Side-chain changes in a nanobody directed at Arenibacter dihydroorotase

The target is a protein from Arenibacter annotated as dihydroorotase, of which the sequence used here may be a single domain. Its binding site consists largely of loops, with some residues from helices and strands.

Target sequence: MKTVLTALYFFLGITLLQASTTTNELDDLEVGSVLMIGSPSANLYEHIEVPRMNFIIKKGGIPNYKTLFQSKVIVSKMEVMPDGSKVVHLKRQNGKRFFNSHSYIKARLKEAIDTEELVRL

Starting nanobody (VHH) sequence: QVQLQESGGGLVQAGGSLRLSCAASGSDLIGARLGWYRQAPGKQRELVAHSKGLRRTTYADSVKGRFTISRDNAKNTVYLQMNSLKPEDTAVYYCNALVRIGDYEPEDYWGQGTQVTVSS

Backbone model:
Amino acid sequence: MKTVLTALYFFLGITLLQASTTTNELDDLEVGSVLMIGSPSANLYEHIEVPRMNFIIKKGGIPNYKTLFQSKVIVSKMEVMPDGSKVVHLKRQNGKRFFNSHSYIKARLKEAIDTEELVRL
Amino acid sequence: QVQLQESGGGLVQAGGSLRLSCAASGSDLIGARLGWYRQAPGKQRELVAHSKGLRRTTYADSVKGRFTISRDNAKNTVYLQMNSLKPEDTAVYYCNALVRIGDYEPEDYWGQGTQVTVSS
Repeated sequence: MKTVLTALYFFLGITLLQASTTTNELDDLEVGSVLMIGSPSANLYEHIEVPRMNFIIKKGGIPNYKTLFQSKVIVSKMEVMPDGSKVVHLKRQNGKRFFNSHSYIKARLKEAIDTEELVRL
Repeated sequence: QVQLQESGGGLVQAGGSLRLSCAASGSDLIGARLGWYRQAPGKQRELVAHSKGLRRTTYADSVKGRFTISRDNAKNTVYLQMNSLKPEDTAVYYCNALVRIGDYEPEDYWGQGTQVTVSS
């Protein structure tokens, strides 16, 4: 009995330390937070939901995806999905539309931050 | 106007180490793609390493495991740690930054270069 209790205490201590460290990095982000769009993870952004070219053109926009790079953005909405993940709406800090067509774009918050497609300022 | 200034080049014997630094002015480097390129005499300029963020890096095959790119956004500086240097690493090393200013498209900026010479 004493040996089992000792092992349990060590196990619980390690688990609590790891969980505490991970959680703090995303808890500071809220509606109104300012972020910057970084480099895409592949040929295009994987975790920032970039509008398709035909929809940009249909709205009279210019589908130049390079204009996302190093854009300062503001979190305008934060949604919690059924699986617990967060999706954010991003507006340009300067009040202009993305591509002259879209007032906001969406991103999967954790994945975009983890891959540095979104960068904290 | 973005300006990049390299330092830390010099002469070193094979197996030695050097650390290159590149200080940026005229823009901050947050979110920028940073890189090191090199050009040996009679050869084309080639990619050595890119930094696409604090954690995302890529390397030329010839330098993997020997060179490490890093950045310090607070100091507006990018570094190249070069270990286990070989004579084939002899080149002028150039700092590169892909930076967007205002609403214009991103542009590449280049330093003047720093000579690295590795003797046998």

Numbering is sequential along each chain and follows no antibody scheme. In the starting complex, the binder's CDR1 lies against target Q70, CDR2 meets target S39, P40 and I113 to E116, and CDR3 covers target N64 to S71 and reaches the basic R92 and K96. All structures and binding outcomes are computed predictions, and none has been measured. Each mutant is made from, and compared with, the best design so far, called the current lead.

1. From what the model says, L98→F with R100→V likely diminishes binding greatly. In the starting design, L98 rests against target F69, while R100 lies along target T67 and F69 and hydrogen-bonds to their backbones and to S71. Valine can make none of these side-chain bonds, a plausible cause of the loss, but the mutant has no reliable modelled placement and the bulkier F98 may share the blame.

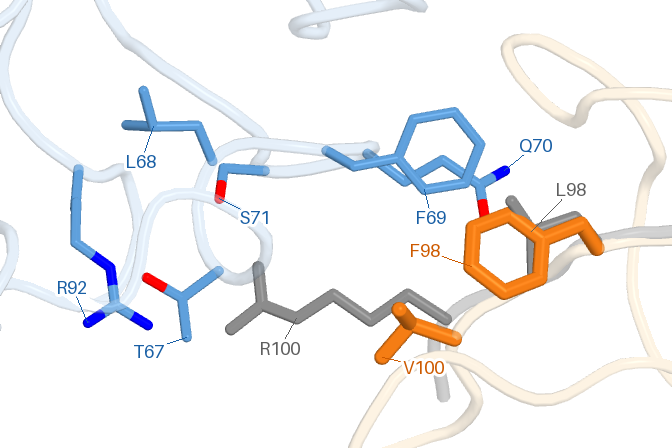
L98→F and R100→V laid onto the earlier pose, with old side chains in gray, new ones in orange and target residues, including T67, F69 and S71, in blue. Throughout, dashed lines are the polar contacts of just the one model drawn; some don't hold up in repeat predictions, and the text doesn't count them.

2. When D28→Y and R100→I are introduced, the predicted complex is much weaker. Binder D28 only grazes target Q70, so the loss of the arginine's hydrogen bonds is the likelier explanation. Isoleucine offers hydrophobic surface but neither the reach nor the donor groups of arginine. This remains an inference, since the model cannot place the mutant with confidence.

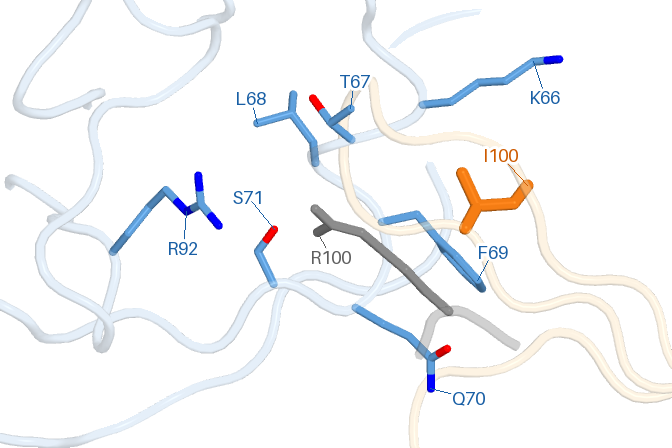
R100→I laid onto the earlier pose, beside target T67, F69, Q70 and S71.

3. Against the target, the mutant carrying D28→K and G53→P is predicted to perform far worse than the current lead. Both original residues are peripheral, D28 near target Q70 and G53 near target E116, and no dependable complex emerges without them. Proline may distort the CDR2 backbone, through which L54 and R55 bond to target E116, although the charge reversal at position 28 could also matter.

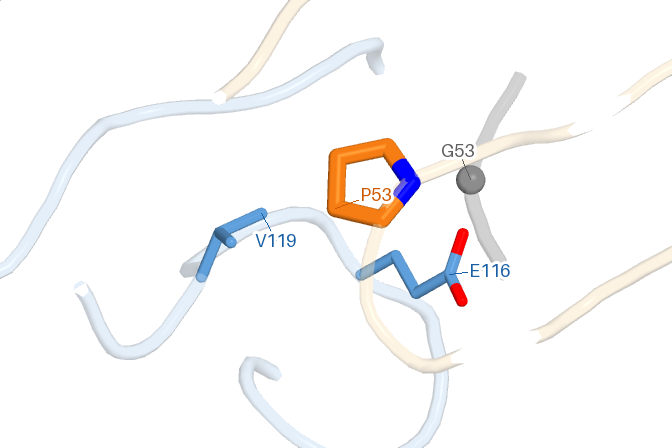
G53→P beside target E116 and V119.

4. The Y104→G change seems, by prediction, to help. Neither the tyrosine nor the glycine keeps a steady contact with the target, so the contacts do not explain the gain. Possibly glycine lets CDR3 turn more easily between binder D103 and E105, which both engage the target. This mutant becomes the current lead.

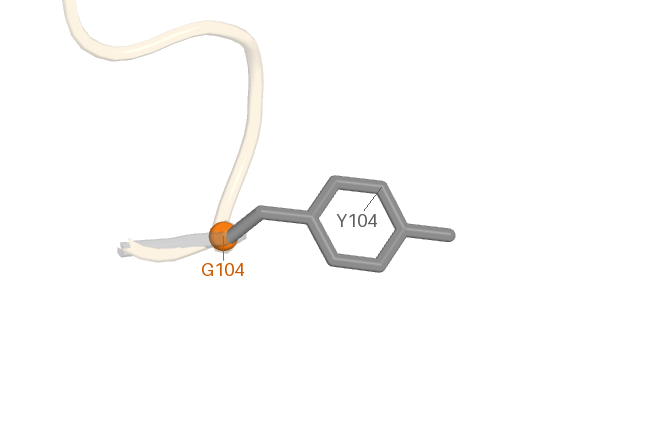
Y104→G, with no target residue near enough to be drawn.

5. It seems that V99→A with P106→S, when placed in the current lead, is strongly unfavorable to predicted binding. Binder P106 sits against target K66 and F69, and V99 brushes target F69 and Q70. The mutant has no trustworthy placement. Both changes remove nonpolar surface near F69, and serine also frees a backbone that proline restrains, so lost packing or a looser CDR3 could be responsible.

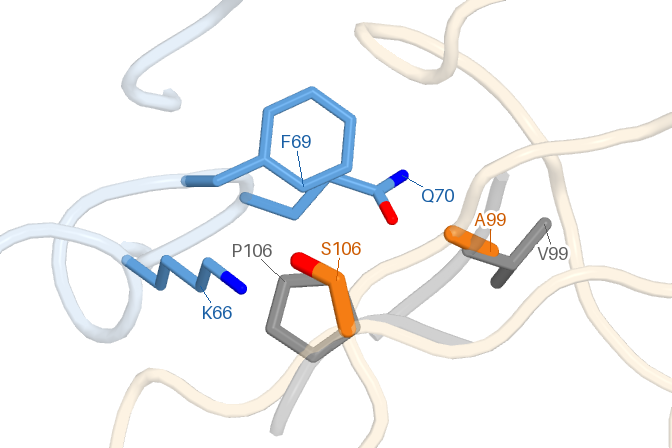
V99→A and P106→S laid onto the earlier pose, with target K66, F69 and Q70.

6. According to the model, K52→I with G53→R likely diminishes binding sharply. In the current lead, K52 leans on target S39 and G53 lies at the edge of target E116. An arginine might be expected to pair with that glutamate, yet no convincing complex forms in the model. The loop may lack room for it, or the branched isoleucine may be a poor substitute for flexible lysine.

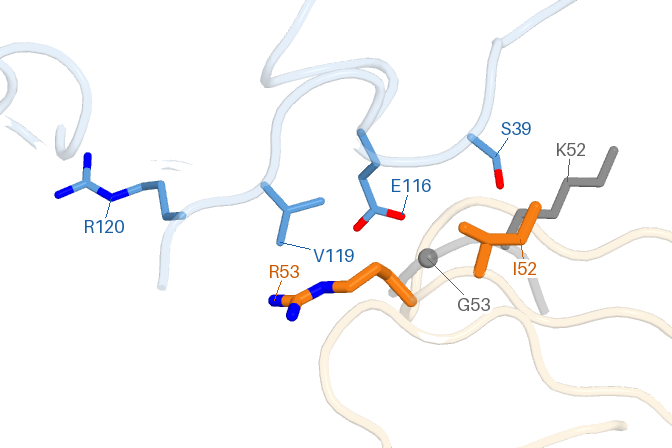
K52→I and G53→R near target S39, E116, V119 and R120.

7. When R33→V and V99→I are introduced, the modelled complex is tighter. Binder R33 only skims target S39 and F69, whereas V33 packs against F69, whose aromatic ring suits a compact hydrophobic neighbour. I99 remains in light contact with target F69 and Q70, and binder R56 ceases to pack against target S39. The contacts point to V33, but neither change is tested alone. Both join G104 in the current lead.

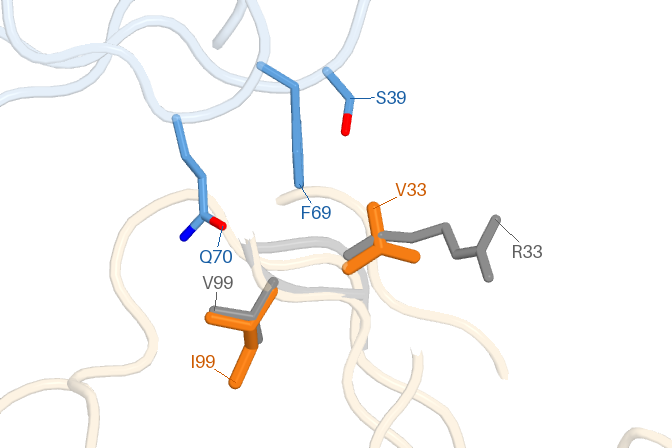
R33→V and V99→I with target S39, F69 and Q70.

8. The mutant with A32→L and R55→K is computed to fare far worse than the current lead. Binder R55 lies against target E116, forms a salt bridge with it and hydrogen-bonds to the backbone of target D114. Lysine keeps only the main-chain bond to E116, suggesting that charge alone cannot replace the guanidinium group. L32 presses on target Q70, which alanine scarcely reaches, and binder I30 loses its backbone bond to Q70. Either disruption could account for the result.

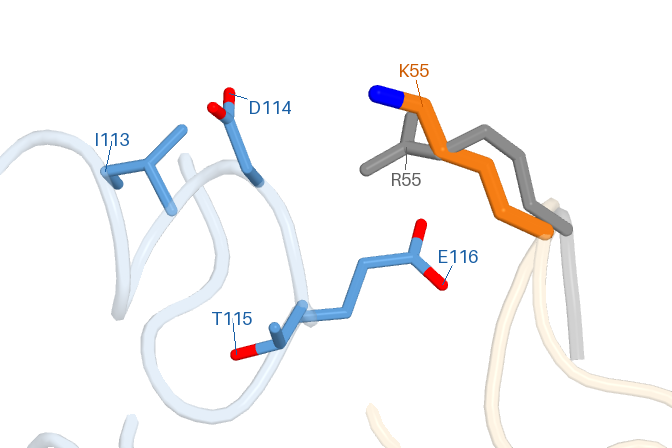
R55→K beside target I113, D114, T115 and E116.

9. The G53→D and R100→S changes seem to hurt predicted binding badly. Serine is polar but probably too short to reproduce the arginine's bonds to target T67, F69 and S71. Aspartate brings a negative charge close to target E116, where glycine makes only a glancing contact. The mutant cannot be positioned reliably, and the two effects cannot be separated.

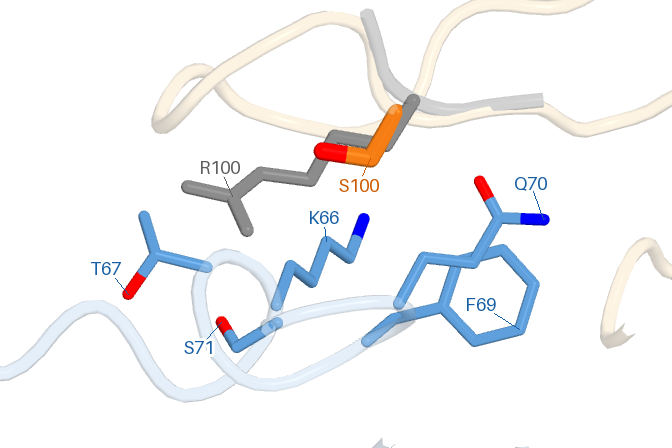
R100→S with target K66, T67, F69, Q70 and S71.

10. Placed in the current lead, G31→K with I99→V appears highly unfavorable to modelled binding. Binder G31 lies close to target M36, G38, F69 and Q70 while hardly touching them, and the mutant yields no credible placement. Because V99 merely restores a residue that earlier leads accommodate, suspicion falls on the long, charged lysine, which may crowd this surface.

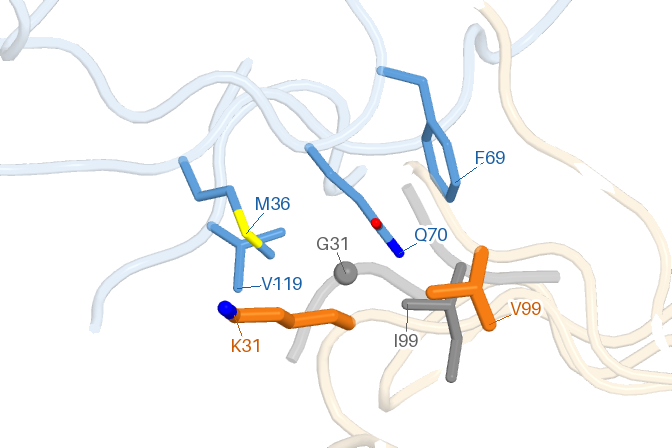
G31→K and I99→V near target M36, F69, Q70 and V119.

11. From what the model says, R56→Y likely diminishes binding. The arginine hydrogen-bonds to the backbones of target S39, P40 and T115, linking two segments of the site. Tyrosine instead bonds to the backbone of target D114 and packs against T115 and E116. Binder R55 gains packing on D114 but loses its backbone bond to E116, and binder I30 no longer rests on target L121. The new packing apparently does not repay these losses.

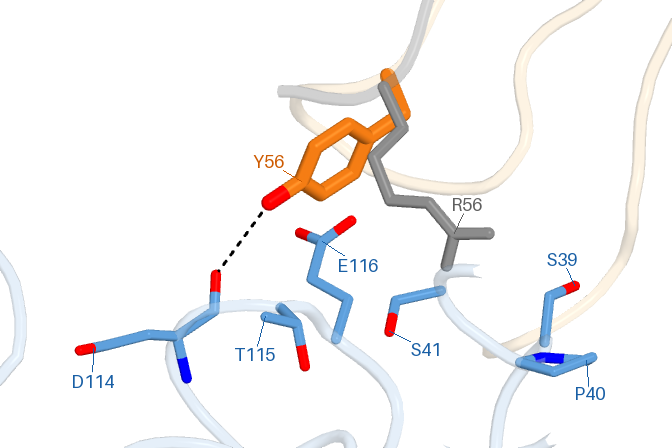
R56→Y among target S39, P40, D114, T115 and E116.

12. When G31→Q is introduced, the predicted complex is far weaker. The glycine's light contacts around target M36 and Q70 give way to no well-defined arrangement. Since this change is made alone, position 31 is itself responsible, and even a neutral side chain is enough. The site may be too confined, or CDR1 may need a backbone conformation that glycine adopts most easily.

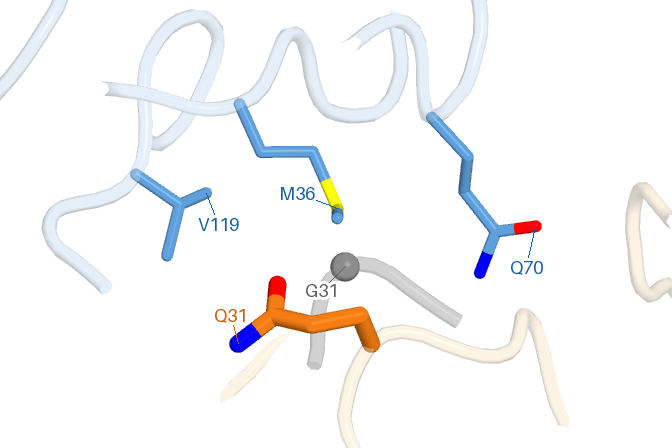
G31→Q beside target M36, Q70 and V119.

13. Against the target, the A32→F and R100→M mutant is expected to perform much worse than the current lead. Methionine approximates the long aliphatic stem with which R100 lies on target T67 and F69, but lacks its hydrogen-bond donors. Phenylalanine adds a large ring where A32 just reaches target F69 and Q70. With no reliable complex to inspect, lost bonds and crowding are both plausible.

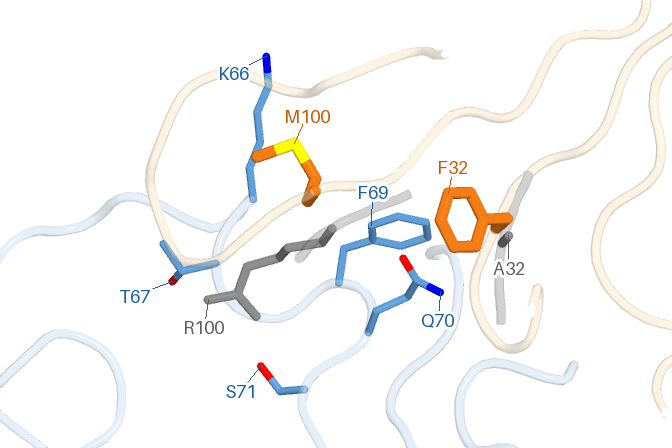
A32→F and R100→M laid onto the earlier pose, with target T67, F69, Q70 and S71.

14. The G31→D change seems to hurt severely in the prediction. Where glycine sits lightly against target M36, G38, F69 and Q70, aspartate leaves the binder without a dependable placement. Basic, neutral and acidic residues have now all fared poorly here, which argues for a constraint of space or backbone shape more than of charge.

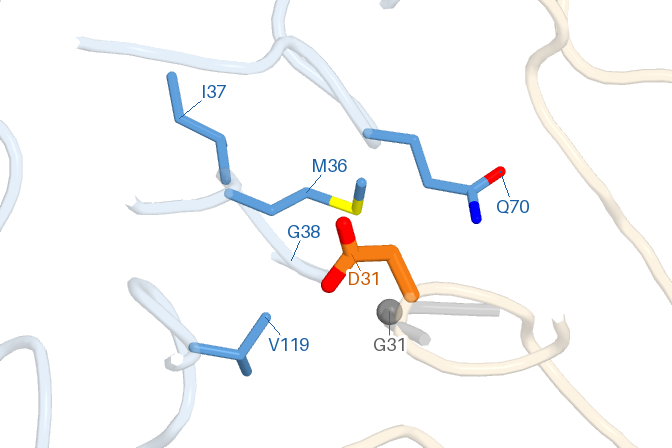
G31→D laid onto the earlier pose, near target M36, G38, Q70 and V119.

15. It seems that G31→L with I99→L is very unfavorable to computed binding. L31 does pack against the hydrophobic target residues M36 and V119, but binder I30 loses its packing on target L121, and L99 grazes only Q70, no longer F69. Binder R56 gains a contact with target S39 and a salt bridge to E116, without rescuing the design. The result fits a preference for glycine at position 31, although L99 may contribute.

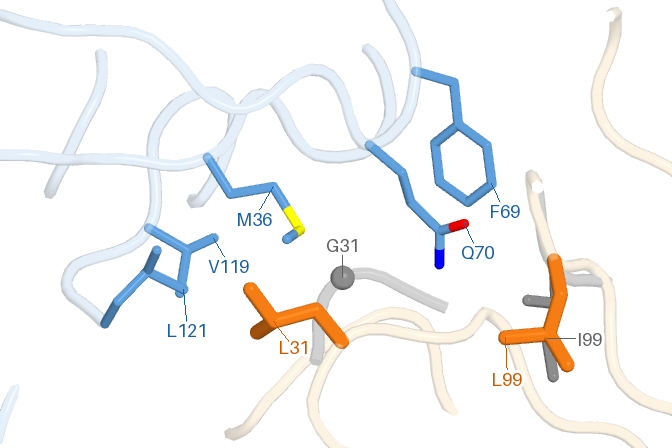
G31→L and I99→L with target M36, F69, Q70, V119 and L121.

16. By the model's account, D103→E with E105→D likely enhances binding. Binder D103 forms salt bridges with target R92 and K96 and a hydrogen bond with N94, and the longer E103 keeps all but the K96 pairing. The shorter D105 retains the glutamate's hydrogen bond to target N64 and adds a salt bridge to target K66. Net charge is unchanged, so the gain probably reflects better placement of the carboxylates. Both changes are kept, and neither can be credited alone.

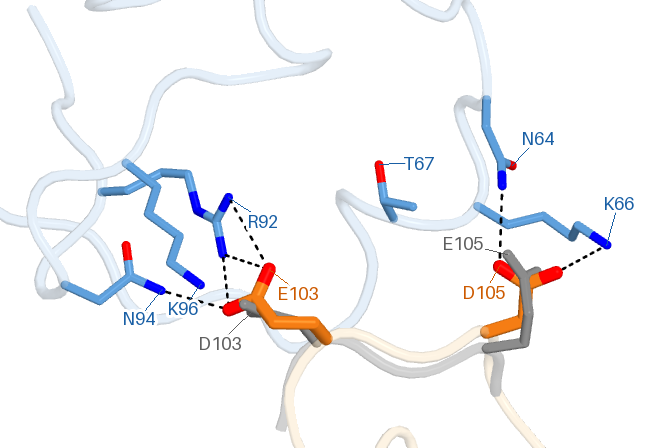
D103→E and E105→D with target N64, K66, R92, N94 and K96.

The best design overall is mutant 16, which carries R33→V, V99→I, D103→E, Y104→G and E105→D. It is predicted to bind far better than the starting nanobody, with moderate confidence in the modelled interface.

Final sequence: QVQLQESGGGLVQAGGSLRLSCAASGSDLIGAVLGWYRQAPGKQRELVAHSKGLRRTTYADSVKGRFTISRDNAKNTVYLQMNSLKPEDTAVYYCNALIRIGEGDPEDYWGQGTQVTVSS

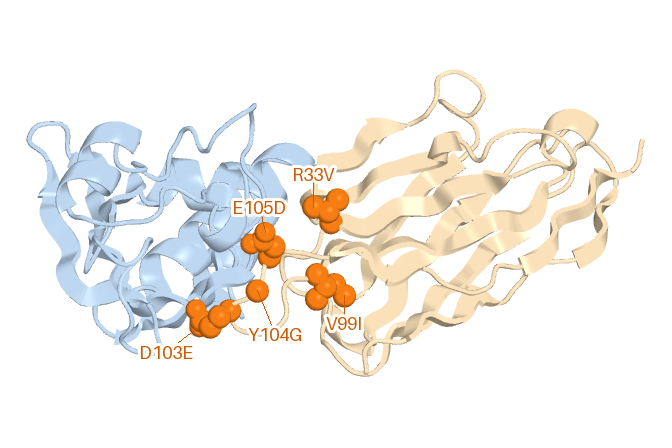
The whole final complex, with the target in pale blue, the binder in pale orange and side chains that differ from the start as orange spheres.

The predictions favor a binder that surrounds target F69 with nonpolar surface, supplied here by V33, L98, P106 and the stem of R100, while binder I30 bonds to target Q70 through the backbone and rests on L121. Around this centre they favor arginines that can reach the target's main chain: R55 at D114, with a salt bridge to E116, R56 at S39, P40 and T115, and R100 at T67, with a further bond to S71. Only R56 is tested alone, but every mutant lacking R100 fares far worse. In CDR3, the favored arrangement has glutamate at 103 facing target R92 and N94, aspartate at 105 facing target N64 and K66, and glycine between them.

The clearest thing to avoid is replacing binder G31. On the weaker evidence of paired changes, the predictions also disfavor enlarging A32, replacing G53, or giving up K52 or P106. Small residues that hardly touch this target should not be assumed to mark spaces worth filling.